A helical minibinder for the exodeoxyribonuclease 7 small subunit

The starting design is an 86-residue minibinder that lays its first helix along the helices of the exodeoxyribonuclease 7 small subunit from Oscillospiraceae. All structures and binding effects described here are predicted by computer, not measured in a laboratory.

Target sequence: MPAKKKASFEEDLAQLEQTVARLEQGEMELDESLAAYAQAAKLLASCYSTLQKAQEKIEEVALGEDTNGL

Starting binder: SEIKKLKKEINKGLAEILKLSLEILKLIKEIKKLYKEAKKNPAKAFKIHIKIYKKDIKVRKKRAKNLKVQRAVLKAEMALIAVLKS

The two are predicted to dock like this:
Amino acid sequence: MPAKKKASFEEDLAQLEQTVARLEQGEMELDESLAAYAQAAKLLASCYSTLQKAQEKIEEVALGEDTNGL
Amino acid sequence: SEIKKLKKEINKGLAEILKLSLEILKLIKEIKKLYKEAKKNPAKAFKIHIKIYKKDIKVRKKRAKNLKVQRAVLKAEMALIAVLKS
């Protein structure tokens, strides 16, 4: 069971915070900064996808209880 | 130099874009958590939806600022290219 394979949302957040700190130091070459930004953008997209999947799961549970609570 | 100044401005702008994006992401996580709470607790749902509404306003304001910073970074990038070609 590859439990270590799945990067947690919190791990992605930590990486994003680290990337912001690196960029704020202002010591990176521009090419390095653009690459770090592109990687951070991929992490952001992954985090957003994780939140969307969690939202869909919650909606599935709610719909499975039907709409009689209207 | 002007080149060094523009590169620093771009780096600063990229950092601000990511900072705002991260803040937006955290707010969206909180909003989804509140939706889950509201479904589990119908008696408090109205008050929870007020909290969601207030956080959504914050998200919208941060998205607008993020777009503004993105435009400023683009302008600085274009200025840098022009200086490098001159």

At one end of the interface, the binder's Lys7, Ile10 and Asn11 sit around the target's Met28 to Ser33. In the middle, binder leucines 14, 18, 22 and 25 face a mostly hydrophobic surface, and farther along, binder lysines 29, 32 and 36 reach the target's Phe9, Leu51 and Ile58. Each mutant is compared with the parent sequence, meaning the best design so far. Edited residues always belong to the binder, and the residues they touch belong to the target.

1. The edits are Ser21 to Leu and Lys29 to Val. Ser21 touches the target's Leu44, while Lys29 lies against Phe9 and Leu51 and forms a salt bridge with Glu10. The pair is predicted to be tolerated, without real gain, so the parent sequence stays. Leu21 keeps Leu44 and adds a backbone hydrogen bond to Tyr48, and Val29 keeps both hydrophobic partners. The salt bridge seems dispensable, though the edits could offset each other.

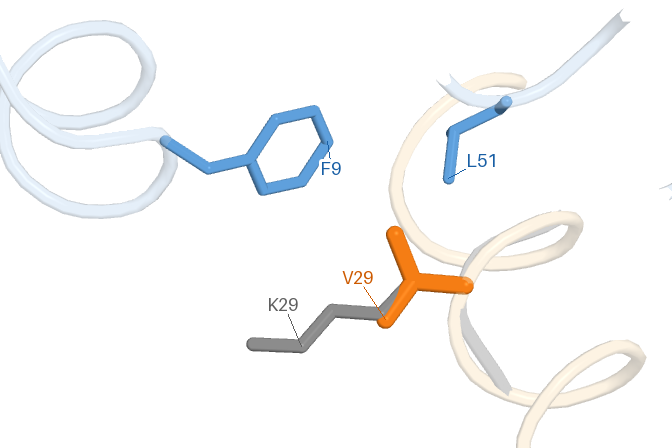
Lys29 to Val near Phe9 and Leu51, with the old binder laid onto the new pose, the old side chain gray, the new one orange and target residues blue. Here and below, any dashes link polar atoms that lie close in one sampled model; a bond that most other predictions lack is treated as absent in the text.

2. This mutant combines Leu14 to Arg, Lys26 to Arg and Lys29 to Asp. Leu14 rests on the target's Ser33, Leu34 and Tyr37, while Lys26 and Lys29 pair with Glu17 and Glu10, respectively. Computed binding goes down sharply, and the edits are dropped. No reliable complex emerges. Arg14 would put charge on a hydrophobic patch and Asp29 could repel Glu10, but neither can be singled out.

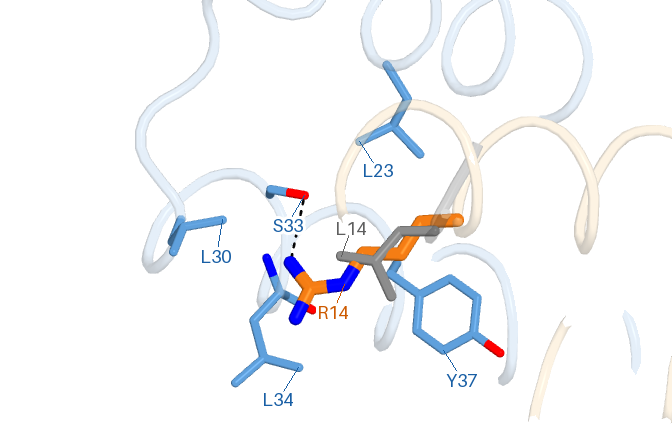
Leu14 to Arg, with the target's Leu30, Ser33, Leu34 and Tyr37.

3. Asn11 to Ile is paired with Lys29 to Val. Asn11 hydrogen bonds to the target's Ser33 and the backbone of Met28, and Lys29 touches Phe9, Leu51 and Glu10. Predicted binding is much stronger, and this becomes the parent sequence. Ile11 nestles among Leu23, Leu30 and Ser33, while Val29 keeps Phe9 and Leu51. Since mutant 1 also had Val29 and gained nothing, hydrophobic burial at position 11 is the likelier cause, though it is not isolated here.

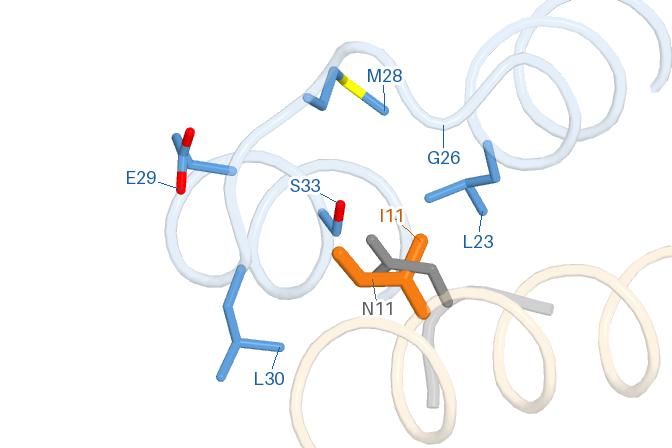
Asn11 to Ile, with the target's Leu23, Met28, Leu30 and Ser33.

4. The single edit is Ile11 to Leu, at the residue now touching the target's Leu23, Leu30 and Ser33. It is predicted to be very damaging, and Ile11 stays. Leu11 misses Leu23, and the binder's Leu14 loses Leu34. These side chains are isomers, so shape probably matters: isoleucine branches closer to the backbone and seems to fit this spot better.

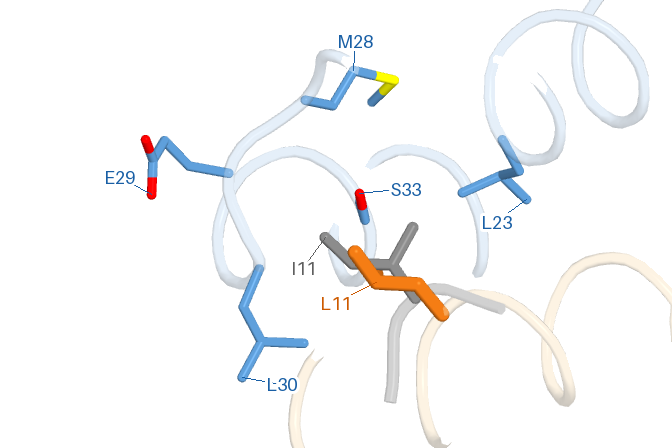
Ile11 to Leu, with the target's Leu23, Leu30 and Ser33.

5. Here the edits are Ile10 to Thr, Leu22 to Tyr and Glu77 to Gln. Ile10 contacts the target's Leu30, Leu22 contacts Leu16 and Glu17, and Glu77, on the second helix, grazes Leu34. The result is expected to be a far weaker binder and is set aside. Its placement is uncertain. Threonine may cover Leu30 poorly, or tyrosine may be too bulky beside Leu16.

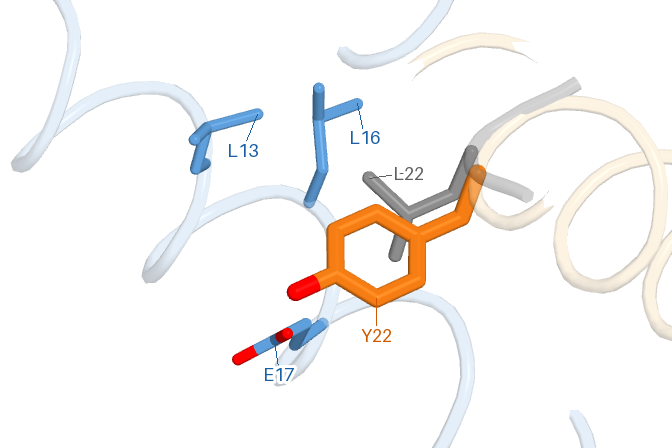
Leu22 to Tyr, laid onto the earlier design's pose, with the target's Leu13, Leu16 and Glu17.

6. Leu14 to Ser changes a residue lying against the target's Leu34 and Tyr37. Predicted binding is much weaker, so Leu14 is kept. Serine only brushes Tyr37, and is probably too small and polar to cover the patch.

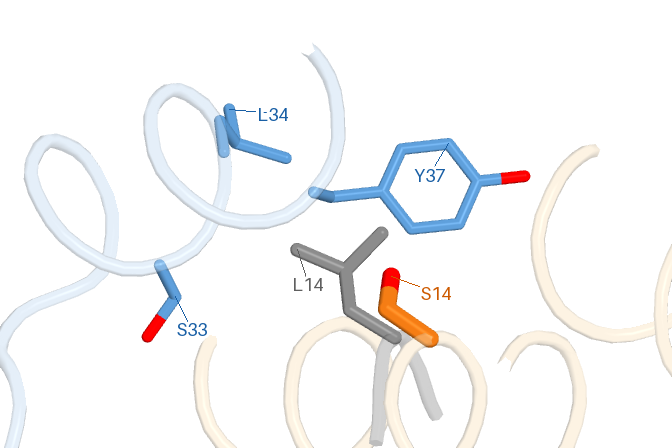
Leu14 to Ser, with the target's Ser33, Leu34 and Tyr37.

7. This mutant carries Leu18 to Tyr, Lys32 to Gln and Lys36 to Arg. Leu18 sits against the target's Tyr37 and Ala40, Lys32 touches Leu51, and Lys36 just reaches Ile58. Together they are predicted to be very harmful, and none is kept. The model cannot place the binder reliably. Crowding by Tyr18 in the middle of the interface is a plausible but unconfirmed cause.

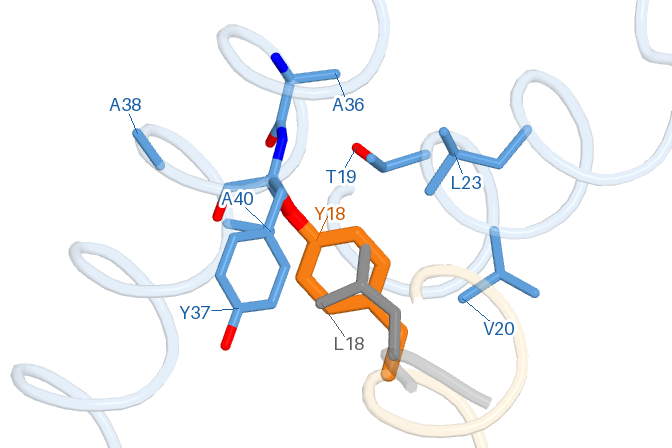
Leu18 to Tyr, with the target's Val20, Leu23, Tyr37 and Ala40.

8. Ile28 to Ala shortens a side chain resting on the target's Tyr48. The edit is predicted to be harmless but no improvement, so Ile28 remains. Alanine gives up Tyr48 and makes only a faint contact with Leu51, which suggests this position contributes little.

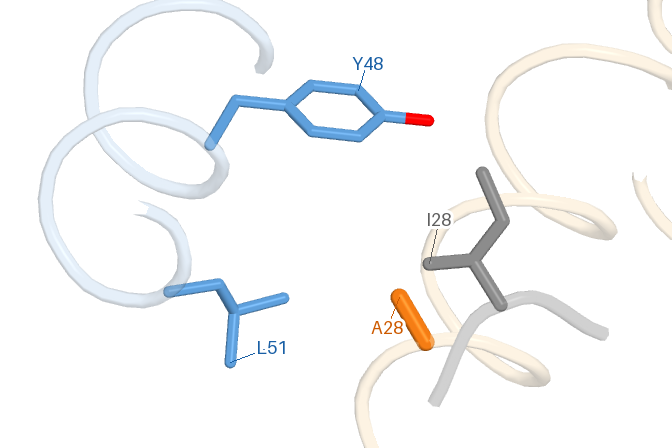
Ile28 to Ala, with the target's Tyr48 and Leu51.

9. Leu14 to Gln alters the residue covering the target's Leu34 and Tyr37. Computed binding goes down a long way, and the parent sequence stands. Gln14 keeps Tyr37 and hydrogen bonds to Ser33, and the binder's Lys32 gains a hydrogen bond to Gln55. Those bonds evidently do not repay the loss of a nonpolar side chain, which fits the serine result.

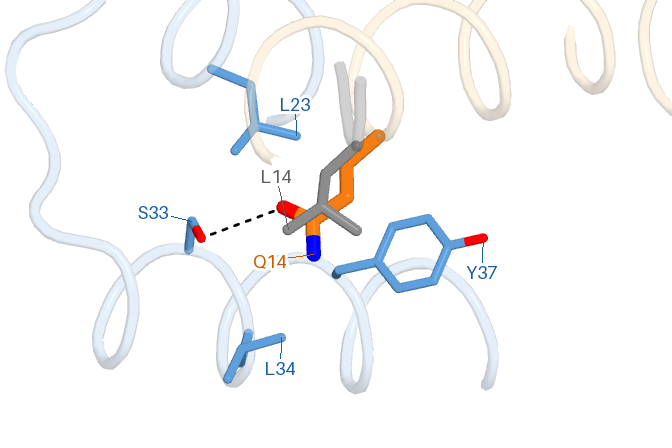
Leu14 to Gln, with the target's Ser33, Leu34 and Tyr37.

10. The edit is Lys32 to Leu, where the lysine touches the target's Leu51. This mutant is expected to be a stronger binder and takes over as the parent sequence. Leu32 reaches Leu51, Gln55 and Ile58, probably covering this largely nonpolar stretch of helix better than a side chain with a charged tip.

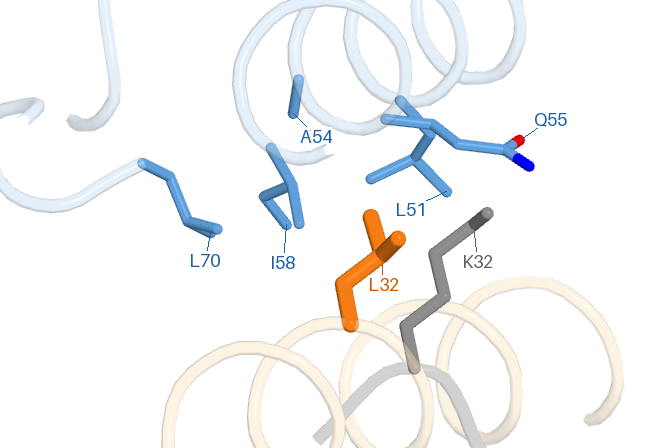
Lys32 to Leu, with the target's Leu51, Gln55 and Ile58.

11. Lys39 to Leu comes with Gln70 to His. Lys39 touches the target's Val61, while Gln70, on the second helix, has no lasting partner. Predicted binding is essentially unchanged, and neither edit is adopted. Leu39 meets Ala62 instead, His70 stays clear of the target, and the binder's Leu25 loses Leu13. Both edited sites may be too peripheral to matter much.

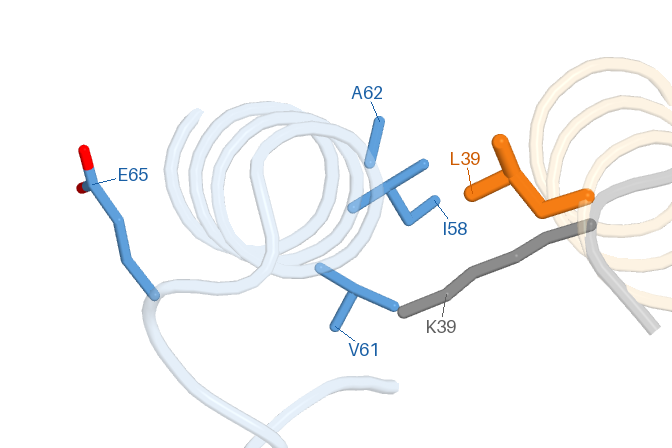
Lys39 to Leu, with the target's Ile58, Val61 and Ala62.

12. The edits are Leu18 to Lys and Leu25 to Lys. Leu18 contacts the target's Val20, Tyr37 and Ala40, and Leu25 contacts Leu13, Leu44, Cys47 and Tyr48. The pair is predicted to be severely damaging and is discarded. No trustworthy binding arrangement remains, probably because burying charge in this hydrophobic center is costly. Either lysine, or both, could be responsible.

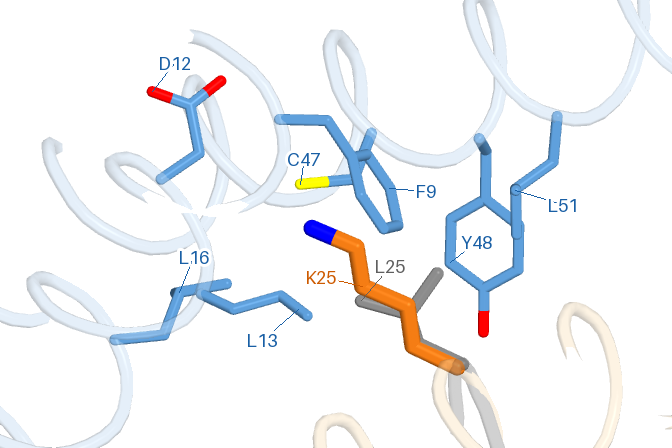
Leu25 to Lys, laid onto the earlier design's pose, with the target's Leu13, Cys47 and Tyr48.

13. This mutant has Ser21 to Glu, Leu22 to Ile and Lys33 to Ala. Ser21 touches the target's Leu44, Leu22 touches Leu16 and Glu17, and Lys33 has no consistent contact. Computed binding goes up, and all three edits enter the parent sequence. Glu21 keeps Leu44 and hydrogen bonds to Tyr48, Ile22 keeps the same partners, and Ala33 stays off the target. The binder's Leu25 loses Leu44. The new hydrogen bond may explain the gain, but the edits cannot be separated.

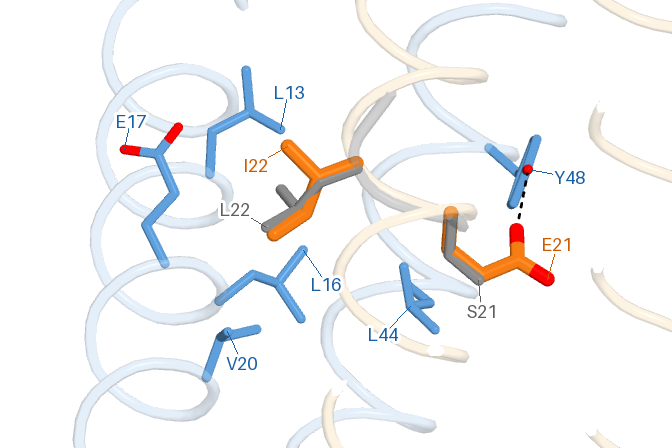
Leu22 to Ile and Ser21 to Glu, with the target's Leu16, Glu17, Leu44 and Tyr48.

14. Ile22 to Val is combined with Leu32 to Trp. Ile22 lies against the target's Leu16 and Glu17, and Leu32 against Leu51, Gln55 and Ile58. Predicted binding is weaker, so both edits are left behind. Val22 keeps its partners and adds Leu13, whereas Trp32 loses Ile58. The large ring may fit poorly, although the smaller valine could also contribute.

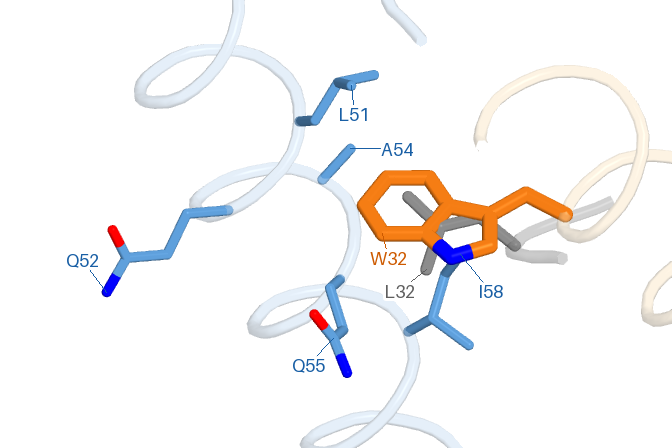
Leu32 to Trp, with the target's Leu51, Gln55 and Ile58.

15. Leu14 to Phe changes a residue whose steady partner is now the target's Tyr37. It is predicted to be tolerated, with no advantage, and Leu14 is retained. Phe14 touches Ser33, Leu34 and Tyr37. Taken with the serine and glutamine results, this suggests the site needs a sizable hydrophobic side chain but is flexible about shape.

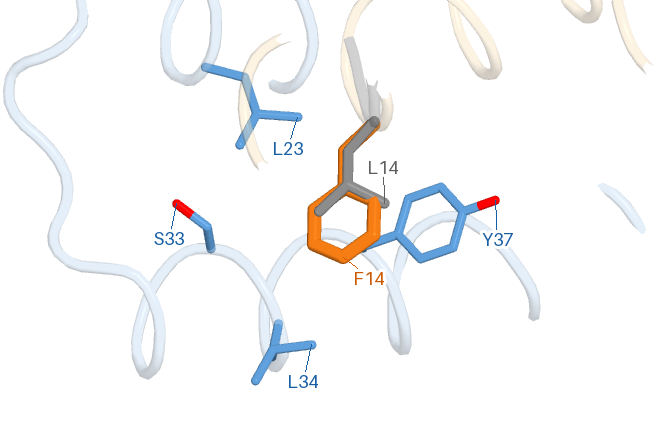
Leu14 to Phe, with the target's Ser33, Leu34 and Tyr37.

16. The edits are Glu21 to Asp, Val29 to Lys and Leu32 to Ile. Glu21 touches the target's Leu44 and bonds to Tyr48, Val29 touches Phe9 and Leu51, and Leu32 spans Leu51, Gln55 and Ile58. Computed binding holds about level, and the parent sequence is unchanged. Asp21 preserves the hydrogen bond, Lys29 trades Leu51 for the Glu10 salt bridge, and Ile32 swaps Gln55 for Ala54. These look like roughly even exchanges.

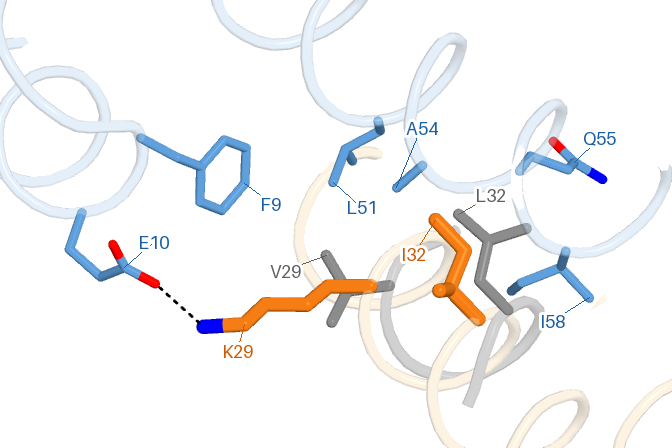
Leu32 to Ile and Val29 to Lys, with the target's Phe9, Glu10, Leu51 and Ile58.

17. Lys36 to Gln is paired with Glu77 to Ser. Lys36 rests on the target's Ile58, and Glu77 skims Leu34. The combination is predicted to be harmless but not helpful, and is not carried forward. Gln36 keeps Ile58 and Ser77 has no steady partner, so neither charge seems important.

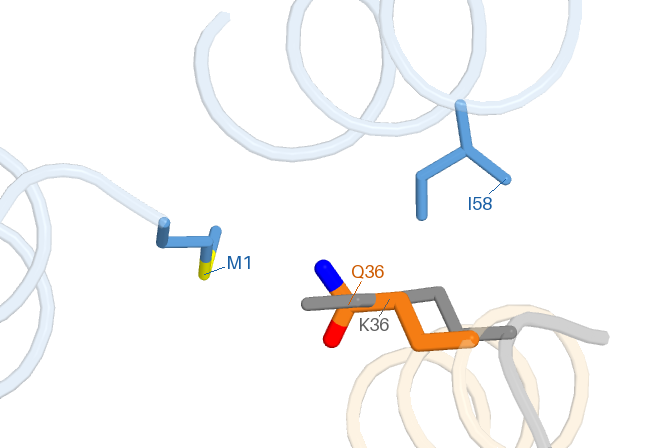
Lys36 to Gln, with the target's Met1 and Ile58.

The best design is mutant 13, which is expected to be a much stronger binder than the start and has a confidently modelled interface. It carries Asn11 to Ile, Ser21 to Glu, Leu22 to Ile, Lys29 to Val, Lys32 to Leu and Lys33 to Ala.

Final binder: SEIKKLKKEIIKGLAEILKLEIEILKLIVEILALYKEAKKNPAKAFKIHIKIYKKDIKVRKKRAKNLKVQRAVLKAEMALIAVLKS

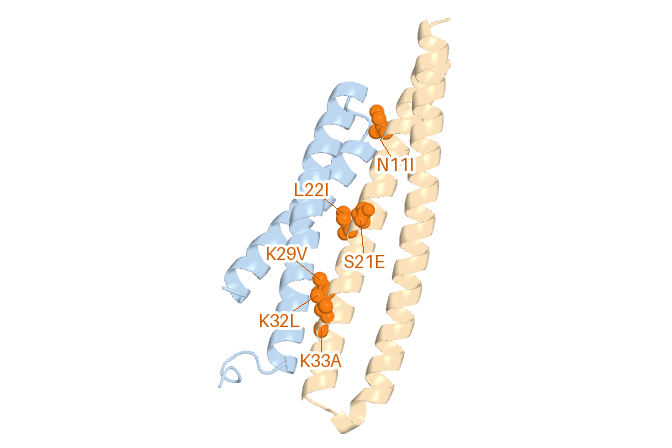
The final complex, with the target pale blue, the binder pale orange and side chains that differ from the start shown as orange spheres.

For this target, the predictions favor a long hydrophobic stripe on one helix. Binder positions 11, 14 and 32 have the clearest evidence: isoleucine at 11 against the target's Leu23 and Leu30, leucine or phenylalanine at 14 against Tyr37, and leucine (perhaps isoleucine) at 32 against Leu51 and Ile58. Combined edits also point to leucine at binder positions 18 and 25, a medium aliphatic side chain at 22, and possibly an acidic residue at 21 to bond with the target's Tyr48. Binder positions 28, 36 and 39 look forgiving, and 29 accepts valine or lysine. The predictions argue against leucine at 11 and polar residues at 14 and, less certainly, against charge at 18 and 25 or bulky aromatics at 18, 22 and 32.